The target is the PasT protein from Alphaproteobacteria.

Target sequence: MPRHSESRELPYTAQQMYDLVADVEQYPKFLPWTAAARIRTREDKGDHEVMEADLVISFKVFRERFGSRVVLWPEQKRIETEYIDGPFRHLQSEWTFEDRPEGGCKVHFWVEFEFRNAILQRVIGTVFNQAMQRVVAAFERRAKDLYGARAA

Starting binder sequence: SQEEKDVLELASLVLAASPNNIQEILDRVTKLIKRVRKRLGAKSELARIFFFIYVLLGIVYGDPDDEQQHQ

Backbone model:
Amino acid sequence: MPRHSESRELPYTAQQMYDLVADVEQYPKFLPWTAAARIRTREDKGDHEVMEADLVISFKVFRERFGSRVVLWPEQKRIETEYIDGPFRHLQSEWTFEDRPEGGCKVHFWVEFEFRNAILQRVIGTVFNQAMQRVVAAFERRAKDLYGARAA
Amino acid sequence: SQEEKDVLELASLVLAASPNNIQEILDRVTKLIKRVRKRLGAKSELARIFFFIYVLLGIVYGDPDDEQQHQ
Repeated sequence: MPRHSESRELPYTAQQMYDLVADVEQYPKFLPWTAAARIRTREDKGDHEVMEADLVISFKVFRERFGSRVVLWPEQKRIETEYIDGPFRHLQSEWTFEDRPEGGCKVHFWVEFEFRNAILQRVIGTVFNQAMQRVVAAFERRAKDLYGARAA
Repeated sequence: SQEEKDVLELASLVLAASPNNIQEILDRVTKLIKRVRKRLGAKSELARIFFFIYVLLGIVYGDPDDEQQHQ
């Protein structure tokens, strides 16, 4: 099962980065081609929160809605996402954030996917890692916009 | 089958994509998606997967800041 995984060290706190990624409704402000984001439901489970969210992706002449289930673990600084109404056999991701003793935080991200069609699976693999690196870079740029050049 | 032909057409377009030809590639994928949507419906699995791949191509070859401020 193909998985893209990366880690980055950023000069922001783990809480700052967790809050940025958890704030799904702000995604249209900085993610490529994201026209809208809506939280359909949100449930507090005590030590975690479960959201169902829709993203509207508008690119060229097409507009599509993609649904996801997002699980927030605030004490662990962990965010899990699973795609709930898409054409995938499997699509899920995870963010984790850890404060560094010297300041700043370490951000871990992975995403994995599986399609039913083997040709499409192979073809997507040729561009998927690069696409995901650019998505993560968009979150980094957003962090700079929100928190400035704050060094830890 | 026609689905197999569509998948192979998309695969060839993705593999041929480069910064130099990306606009032509995207135009051709647009036409392919429109044909698939007309035949199978916009909510069909195949049409939705093709759109997903289309967006990935845009992310890889487009300007990350391509969504310009219009406000």

All structures and changes in binding described here are predictions from a computational model, not measurements.

## Mutant 1

With I49E + F51V + H70N, predicted binding is essentially unchanged, and the starting design remains the parent. In binder helix 3, Glu49 gives up isoleucine's contacts with target Pro87 and Leu120, keeps Phe115 and hydrogen bonds to the Arg116 backbone. Val51 still meets target Phe62 and Glu64 but falls short of Ile57 and Phe66. Binder position 70 makes no lasting contact either way.

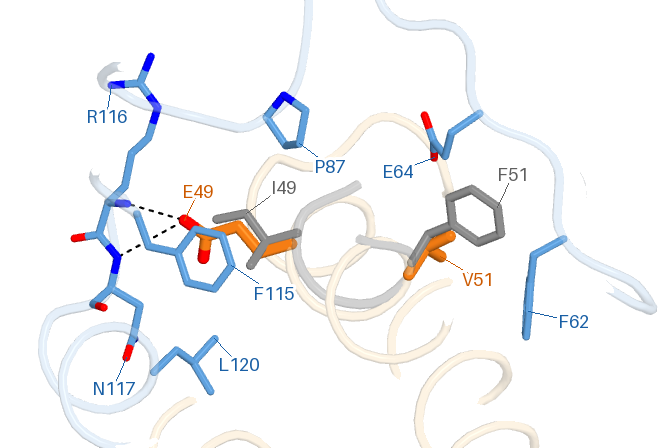
I49E + F51V near target Phe62, Glu64, Pro87, Phe115 and Arg116, with old side chains gray, new ones orange and target residues blue. The close-ups each come from a single predicted structure, whose polar contacts are dashed; only those that persist from model to model count as bonds in the text.

## Mutant 2

V7S + L15K + I49E is expected to enhance affinity, and this mutant becomes the parent. In binder helix 1, Ser7 keeps target Ile119, releases Leu120 and hydrogen bonds to Asn117. Lys15 lies against target Val123, whereas leucine only grazed Thr126. Binder Glu49 retains target Pro87 and trades Phe115 and Leu120 for its own hydrogen bond to Asn117. Polar partners may suit this loop asparagine, although no edit can be credited alone.

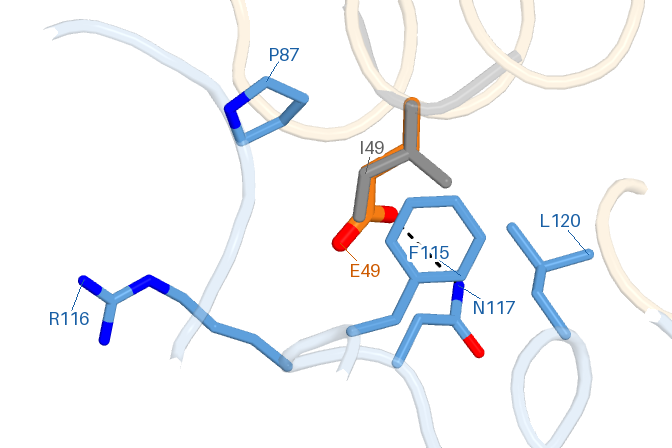
I49E beside target Pro87, Phe115, Asn117 and Leu120.

## Mutant 3

E4L + K15L + D66M leaves predicted affinity about level, so the parent stays. Binder Leu4 and Leu15 touch target Ile119 and Val123, just as glutamate and lysine did, suggesting that these contacts need only the carbon portion of a side chain. Met66 in binder helix 4 loses aspartate's contact with target Trp33 at no evident cost.

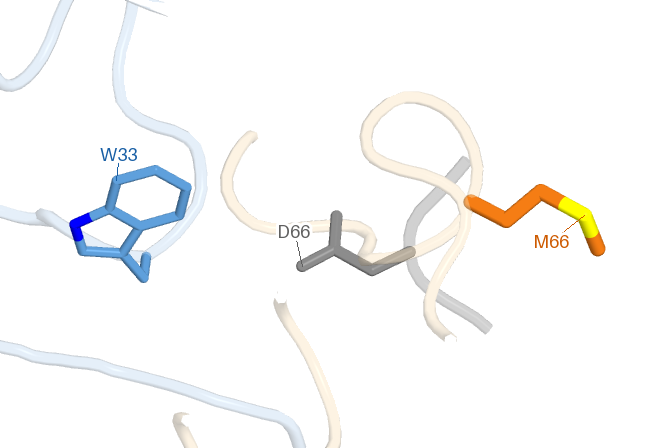
D66M and target Trp33.

## Mutant 4

A11G + T30I is predicted neither to strengthen nor to weaken binding appreciably, and is not kept. Binder Gly11 lacks the methyl group that rested on target Val123, and binder Val14 also loses that residue. In binder helix 2, Ile30 adds target Val61 to threonine's contact with Phe62. A hydrophobic gain on one helix may offset a loss on the other.

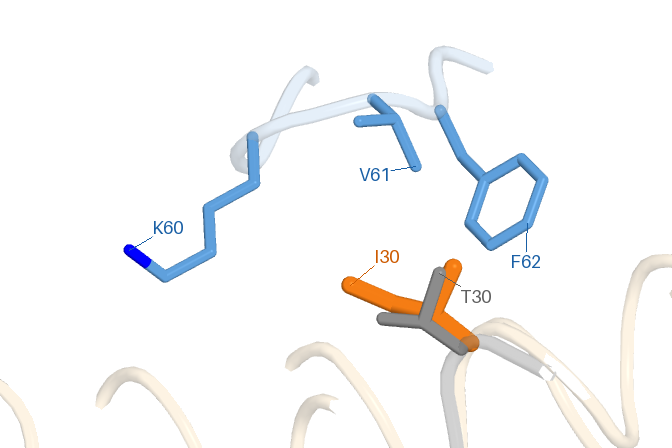
T30I beside target Val61 and Phe62.

## Mutant 5

For L26M + D63I, predicted binding is much the same, and the parent is retained. Binder Met26 takes over leucine's place against target Phe59. Binder Ile63 reaches the same ring, whereas aspartate only brushed target Trp33. Both side chains suit an aromatic neighbor, yet the added coverage brings no clear benefit.

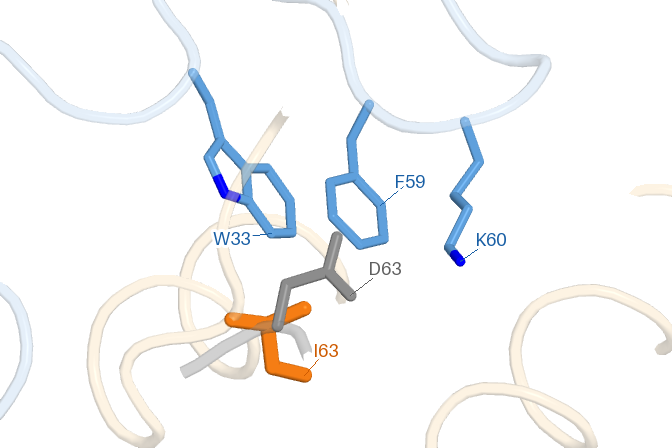
D63I near target Trp33 and Phe59.

## Mutant 6

E45D + H70F has little effect on predicted affinity and is not carried forward. Asp45 in binder helix 3 preserves the salt bridge to target Arg116, though the shorter side chain no longer lies against it. In the binder's tail, Phe70 settles on target Pro32 and Trp33, where histidine had only skimmed Lys29 and Phe30.

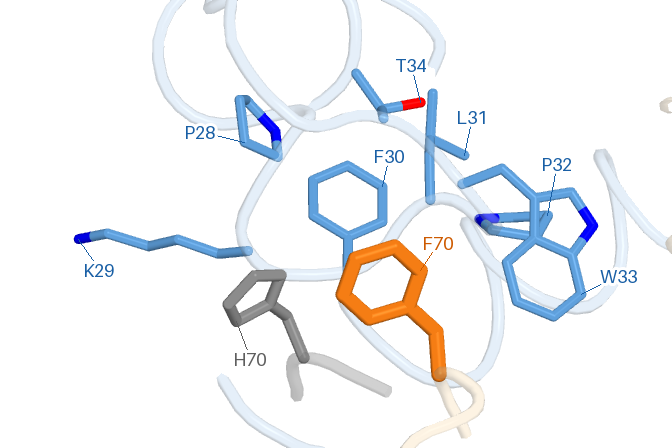
H70F near target Lys29, Phe30, Pro32 and Trp33, with the old binder superimposed on the new pose.

## Mutant 7

L10I + R48Y + E49P is predicted to destabilize the complex, so the parent stands. Binder Arg48 formed a salt bridge with target Asp85 and hydrogen bonds to the Arg65 and Asp85 backbones. Tyrosine exchanges these for contacts with target Phe66 and Phe88 and a hydrogen bond to Tyr83. Binder Pro49 meets target Phe115 and Leu120 but loses the bond to Asn117, and may strain helix 3. Binder Ile10 nearly disengages from target Leu120. Any of these could contribute.

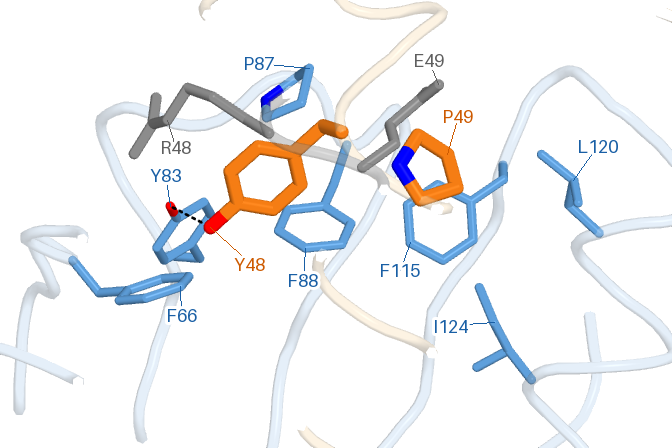
R48Y + E49P among target Phe66, Tyr83, Pro87, Phe88, Phe115 and Leu120.

## Mutant 8

Predicted affinity increases with V14I + F51V, which becomes the new parent. Binder Ile14 presents a slightly larger hydrophobic group to target Val123. Val51 keeps target Phe62 and Glu64 while withdrawing from Ile57 and Phe66. Binder Phe52 now reaches target Ile57 and Pro87, and binder Arg48 pairs with target Glu64, which loses its salt bridge to binder Arg37. The smaller valine may let its neighbors settle, but it brought no net gain in mutant 1, so Ile14 or the surrounding sequence may matter too.

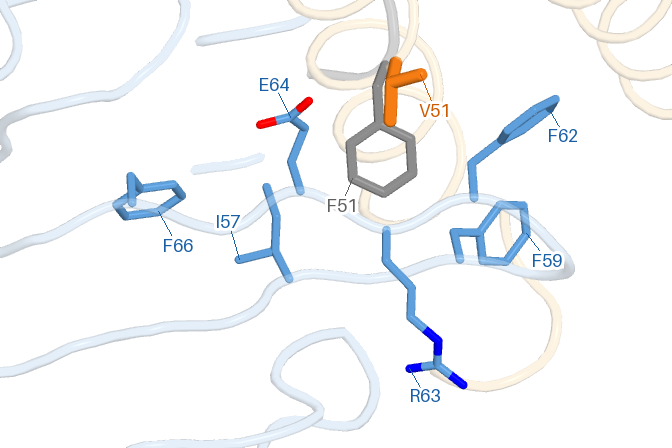
F51V near target Ile57, Phe62, Glu64 and Phe66.

## Mutant 9

E49Q + Y54K is expected to leave affinity about where it was, and is set aside. Binder Gln49 reproduces glutamate's contacts with target Pro87 and Phe115 and its hydrogen bond to Asn117, so the charge appears dispensable. Binder Lys54 loses target Lys60 but stays against Phe59 and Phe62, where its long chain may stand in for the tyrosine ring.

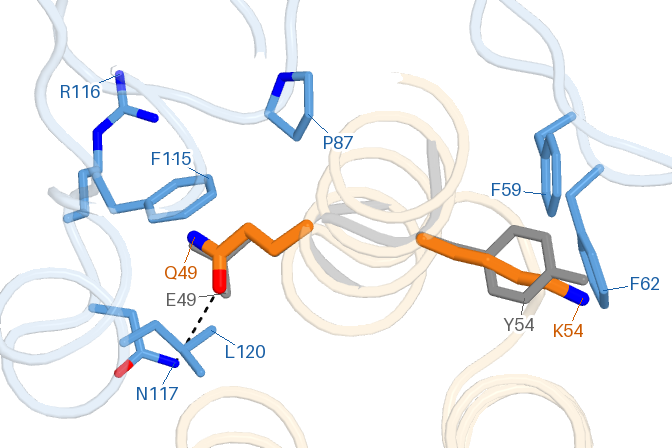
E49Q + Y54K with target Phe59, Phe62, Pro87, Phe115 and Asn117.

## Mutant 10

K15Q + V51N is predicted to weaken binding and is dropped. Binder Gln15 still touches target Val123. Asn51 keeps target Phe62 and hydrogen bonds to Glu64, but binder Arg48 no longer lies against Glu64, and binder Phe52 loses target Ile57. A polar amide may fit poorly beside the Phe62 ring, where valine and phenylalanine both served, though the edit at position 15 could share the cost.

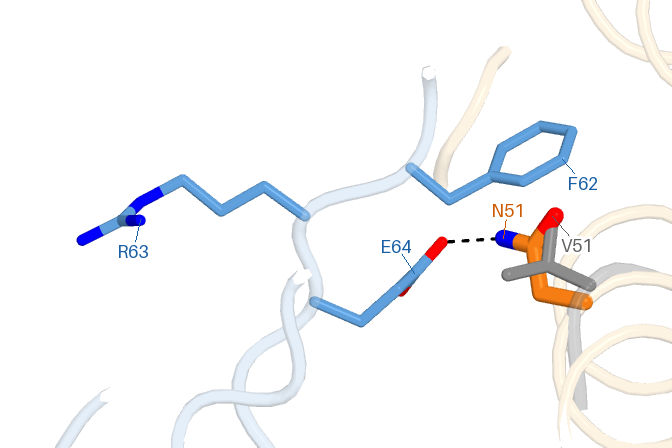
V51N beside target Phe62 and Glu64.

## Mutant 11

With I33R + F52L + Q71N, predicted binding is reduced, and the parent is kept. Binder Phe52 sat among target Ile57, Pro87, Phe113 and Phe115. Leucine keeps only Phe115 from that set and picks up Phe88, so it probably underfills this hydrophobic pocket. Binder Arg33 maintains isoleucine's contact with target Phe62 but brings a charge to it. The binder's last residue goes from fleeting contact to none that persists.

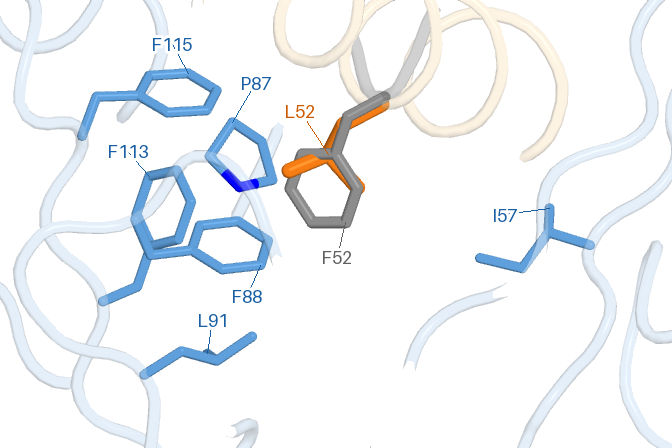
F52L among target Ile57, Pro87, Phe88, Phe113 and Phe115.

## Mutant 12

A11Y + F52W is expected to reduce affinity and is not adopted. Binder Tyr11 extends from target Val123 to Ile119. Binder Trp52 adds target Phe66 and Phe88 but loses Phe113, and binder Val55 parts from target Ser58. The broader contacts do not explain the decline, although either large ring could crowd a site that a smaller residue already fits.

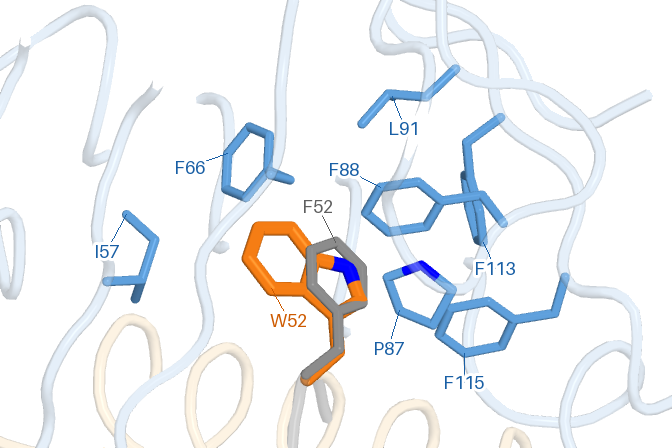
F52W among target Ile57, Phe66, Phe88, Phe113 and Phe115.

## Mutant 13

Predicted affinity barely moves with S7H + E45Y, so the parent remains. Binder His7 loses target Ile119 but preserves the hydrogen bond to Asn117. Binder Tyr45 replaces the salt bridge to target Arg116 with packing and hydrogen bonds to that arginine and the loop around Pro87. Meanwhile binder Glu49 leaves target Pro87 and Phe115, so gains and losses may cancel.

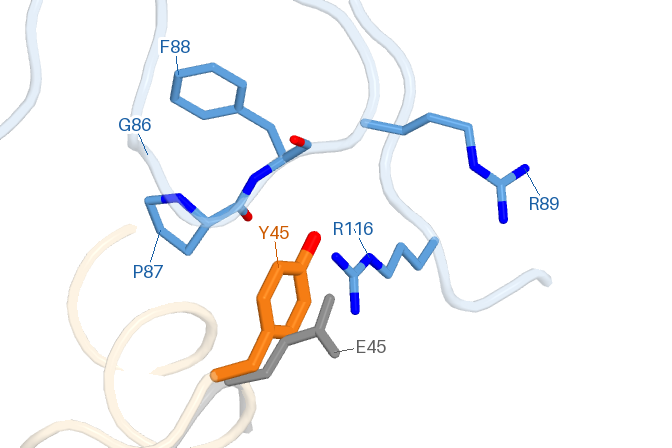
E45Y beside target Pro87, Phe88 and Arg116.

## Mutant 14

Predicted affinity decreases with L46Y + R48Y, and neither edit is kept. Binder position 46 only grazes target Asn117, before and after. Tyr48 still touches target Glu64 and Pro87 but lacks arginine's salt bridge to Glu64 and its bonds to the Arg65 and Asp85 backbones. Binder Glu49 also loses its bond to target Asn117. Together with mutant 7, this suggests that the acidic patch prefers arginine's charge and hydrogen bond donors.

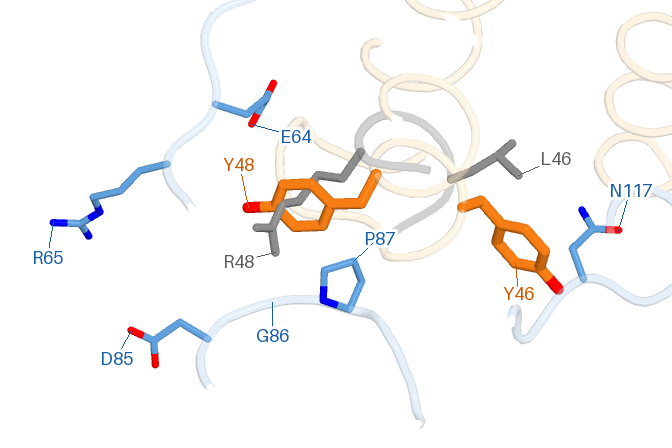
L46Y + R48Y near target Glu64, Arg65, Asp85, Pro87 and Asn117.

## Mutant 15

L10R + I33G + E45R is predicted to weaken binding sharply, leaving the parent in place. Binder Arg10 puts a charge against hydrophobic target Leu120. Gly33 loses target Phe62 and may loosen binder helix 2. Binder Arg45 replaces the salt bridge to target Arg116 with a meeting of like charges, and binder Glu49 loses target Phe115 and Asn117. Each edit is a plausible liability, and their shares cannot be separated.

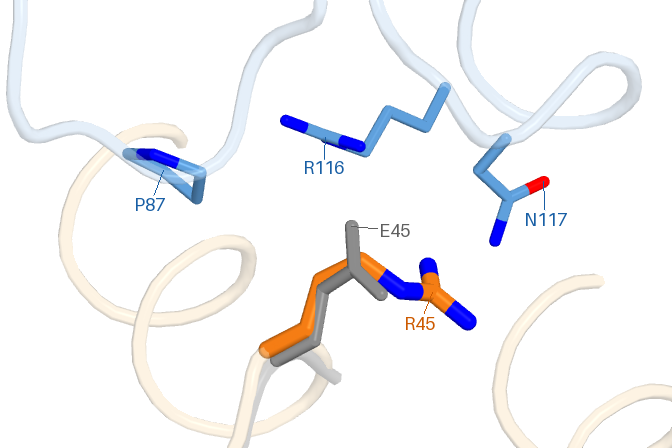
E45R near target Pro87, Arg116 and Asn117.

## Mutant 16

For L26I + D65E + Q68E, predicted binding is effectively unchanged, and the parent carries on. Binder Ile26 keeps target Phe59 and adds Lys60, consistent with a site that accepts various aliphatic side chains. Binder positions 65 and 68 have no persistent target partner before or after the edits.

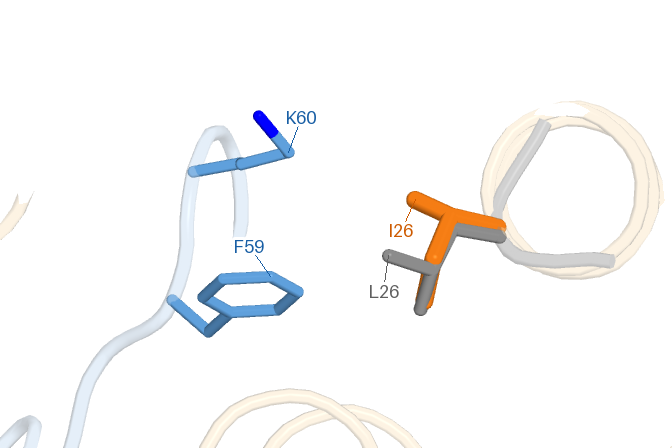
L26I beside target Phe59 and Lys60.

## Mutant 17

L8Y + Q69I makes no clear difference to predicted affinity and is not retained. Binder Tyr8 rests on target Ile119 as leucine did, so the ring finds no further partner. Ile69 in the binder's tail only brushes target Pro32, little advance on a glutamine with no stable contact.

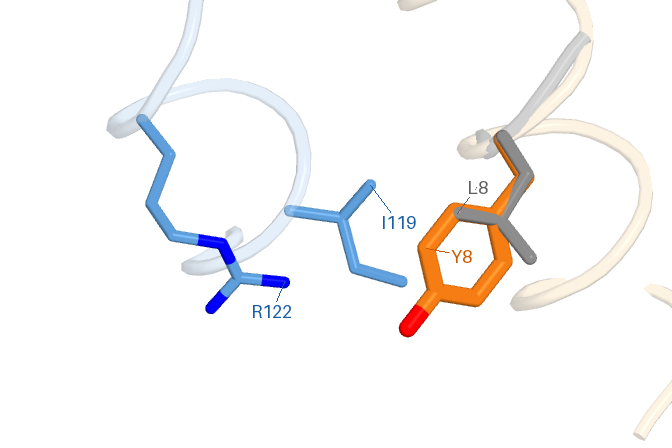
L8Y near target Ile119 and Arg122.

## Mutant 18

S7L + A11L + Q69Y is expected to reduce affinity and is discarded. Binder Leu7 adds target Leu120 but cannot form serine's hydrogen bond to Asn117. Binder Leu11 extends to target Arg122, while binder Leu10 and Lys15 lose target Leu120 and Val123, hinting that the added bulk displaces helix 1. Binder Tyr69 gains target Pro32, Trp33 and Phe59, apparently without compensating.

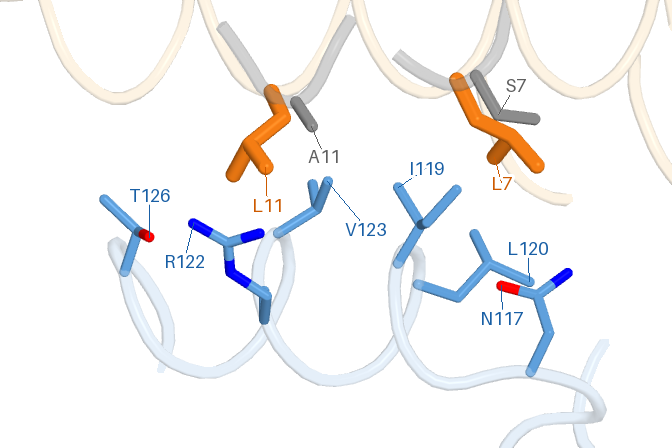
S7L + A11L near target Asn117, Ile119, Leu120, Arg122 and Val123.

## Final design

The best design is mutant 8, which carries V7S + V14I + L15K + I49E + F51V and has a confidently modelled interface. Its predicted binding is improved over the start.

Final binder sequence: SQEEKDSLELASLIKAASPNNIQEILDRVTKLIKRVRKRLGAKSELAREFVFIYVLLGIVYGDPDDEQQHQ

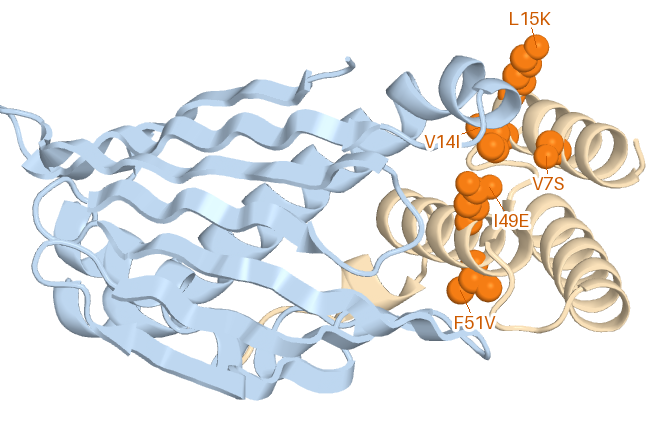
The whole final complex, with the target pale blue, the binder pale orange and side chains that differ from the start as orange spheres.

## What PasT wants from a binder

The predictions favor an interface centered on binder helix 3, with Phe52 in the pocket of target Ile57, Pro87, Phe113 and Phe115. Beside it they favor arginine at binder position 48, for target Glu64 and nearby backbone carbonyls, and a compact hydrophobic residue at 51, for target Phe62. Binder Ile53, Val55, Leu56, Ile59 and Val60 extend the hydrophobic face but were never varied.

Target Asn117 appears to suit hydrogen bonding partners: serine or histidine at binder position 7, and glutamate or glutamine at 49. Facing target Arg116, binder position 45 accepts an acid or tyrosine. The flanking helices supply hydrophobic support, with binder Leu10 on target Leu120, Ala11 and Ile14 on Val123, and Ile33 on Phe62. Added contacts from the binder's tail bring no evident gain.

Most edits came in combination, so the cautions are inferences. In the binder, the predictions argue against replacing Arg48 with tyrosine, resizing Phe52, enlarging Ala11, or placing proline at 49 or asparagine at 51. The largest predicted loss comes from combining arginines at 10 and 45 with glycine at 33.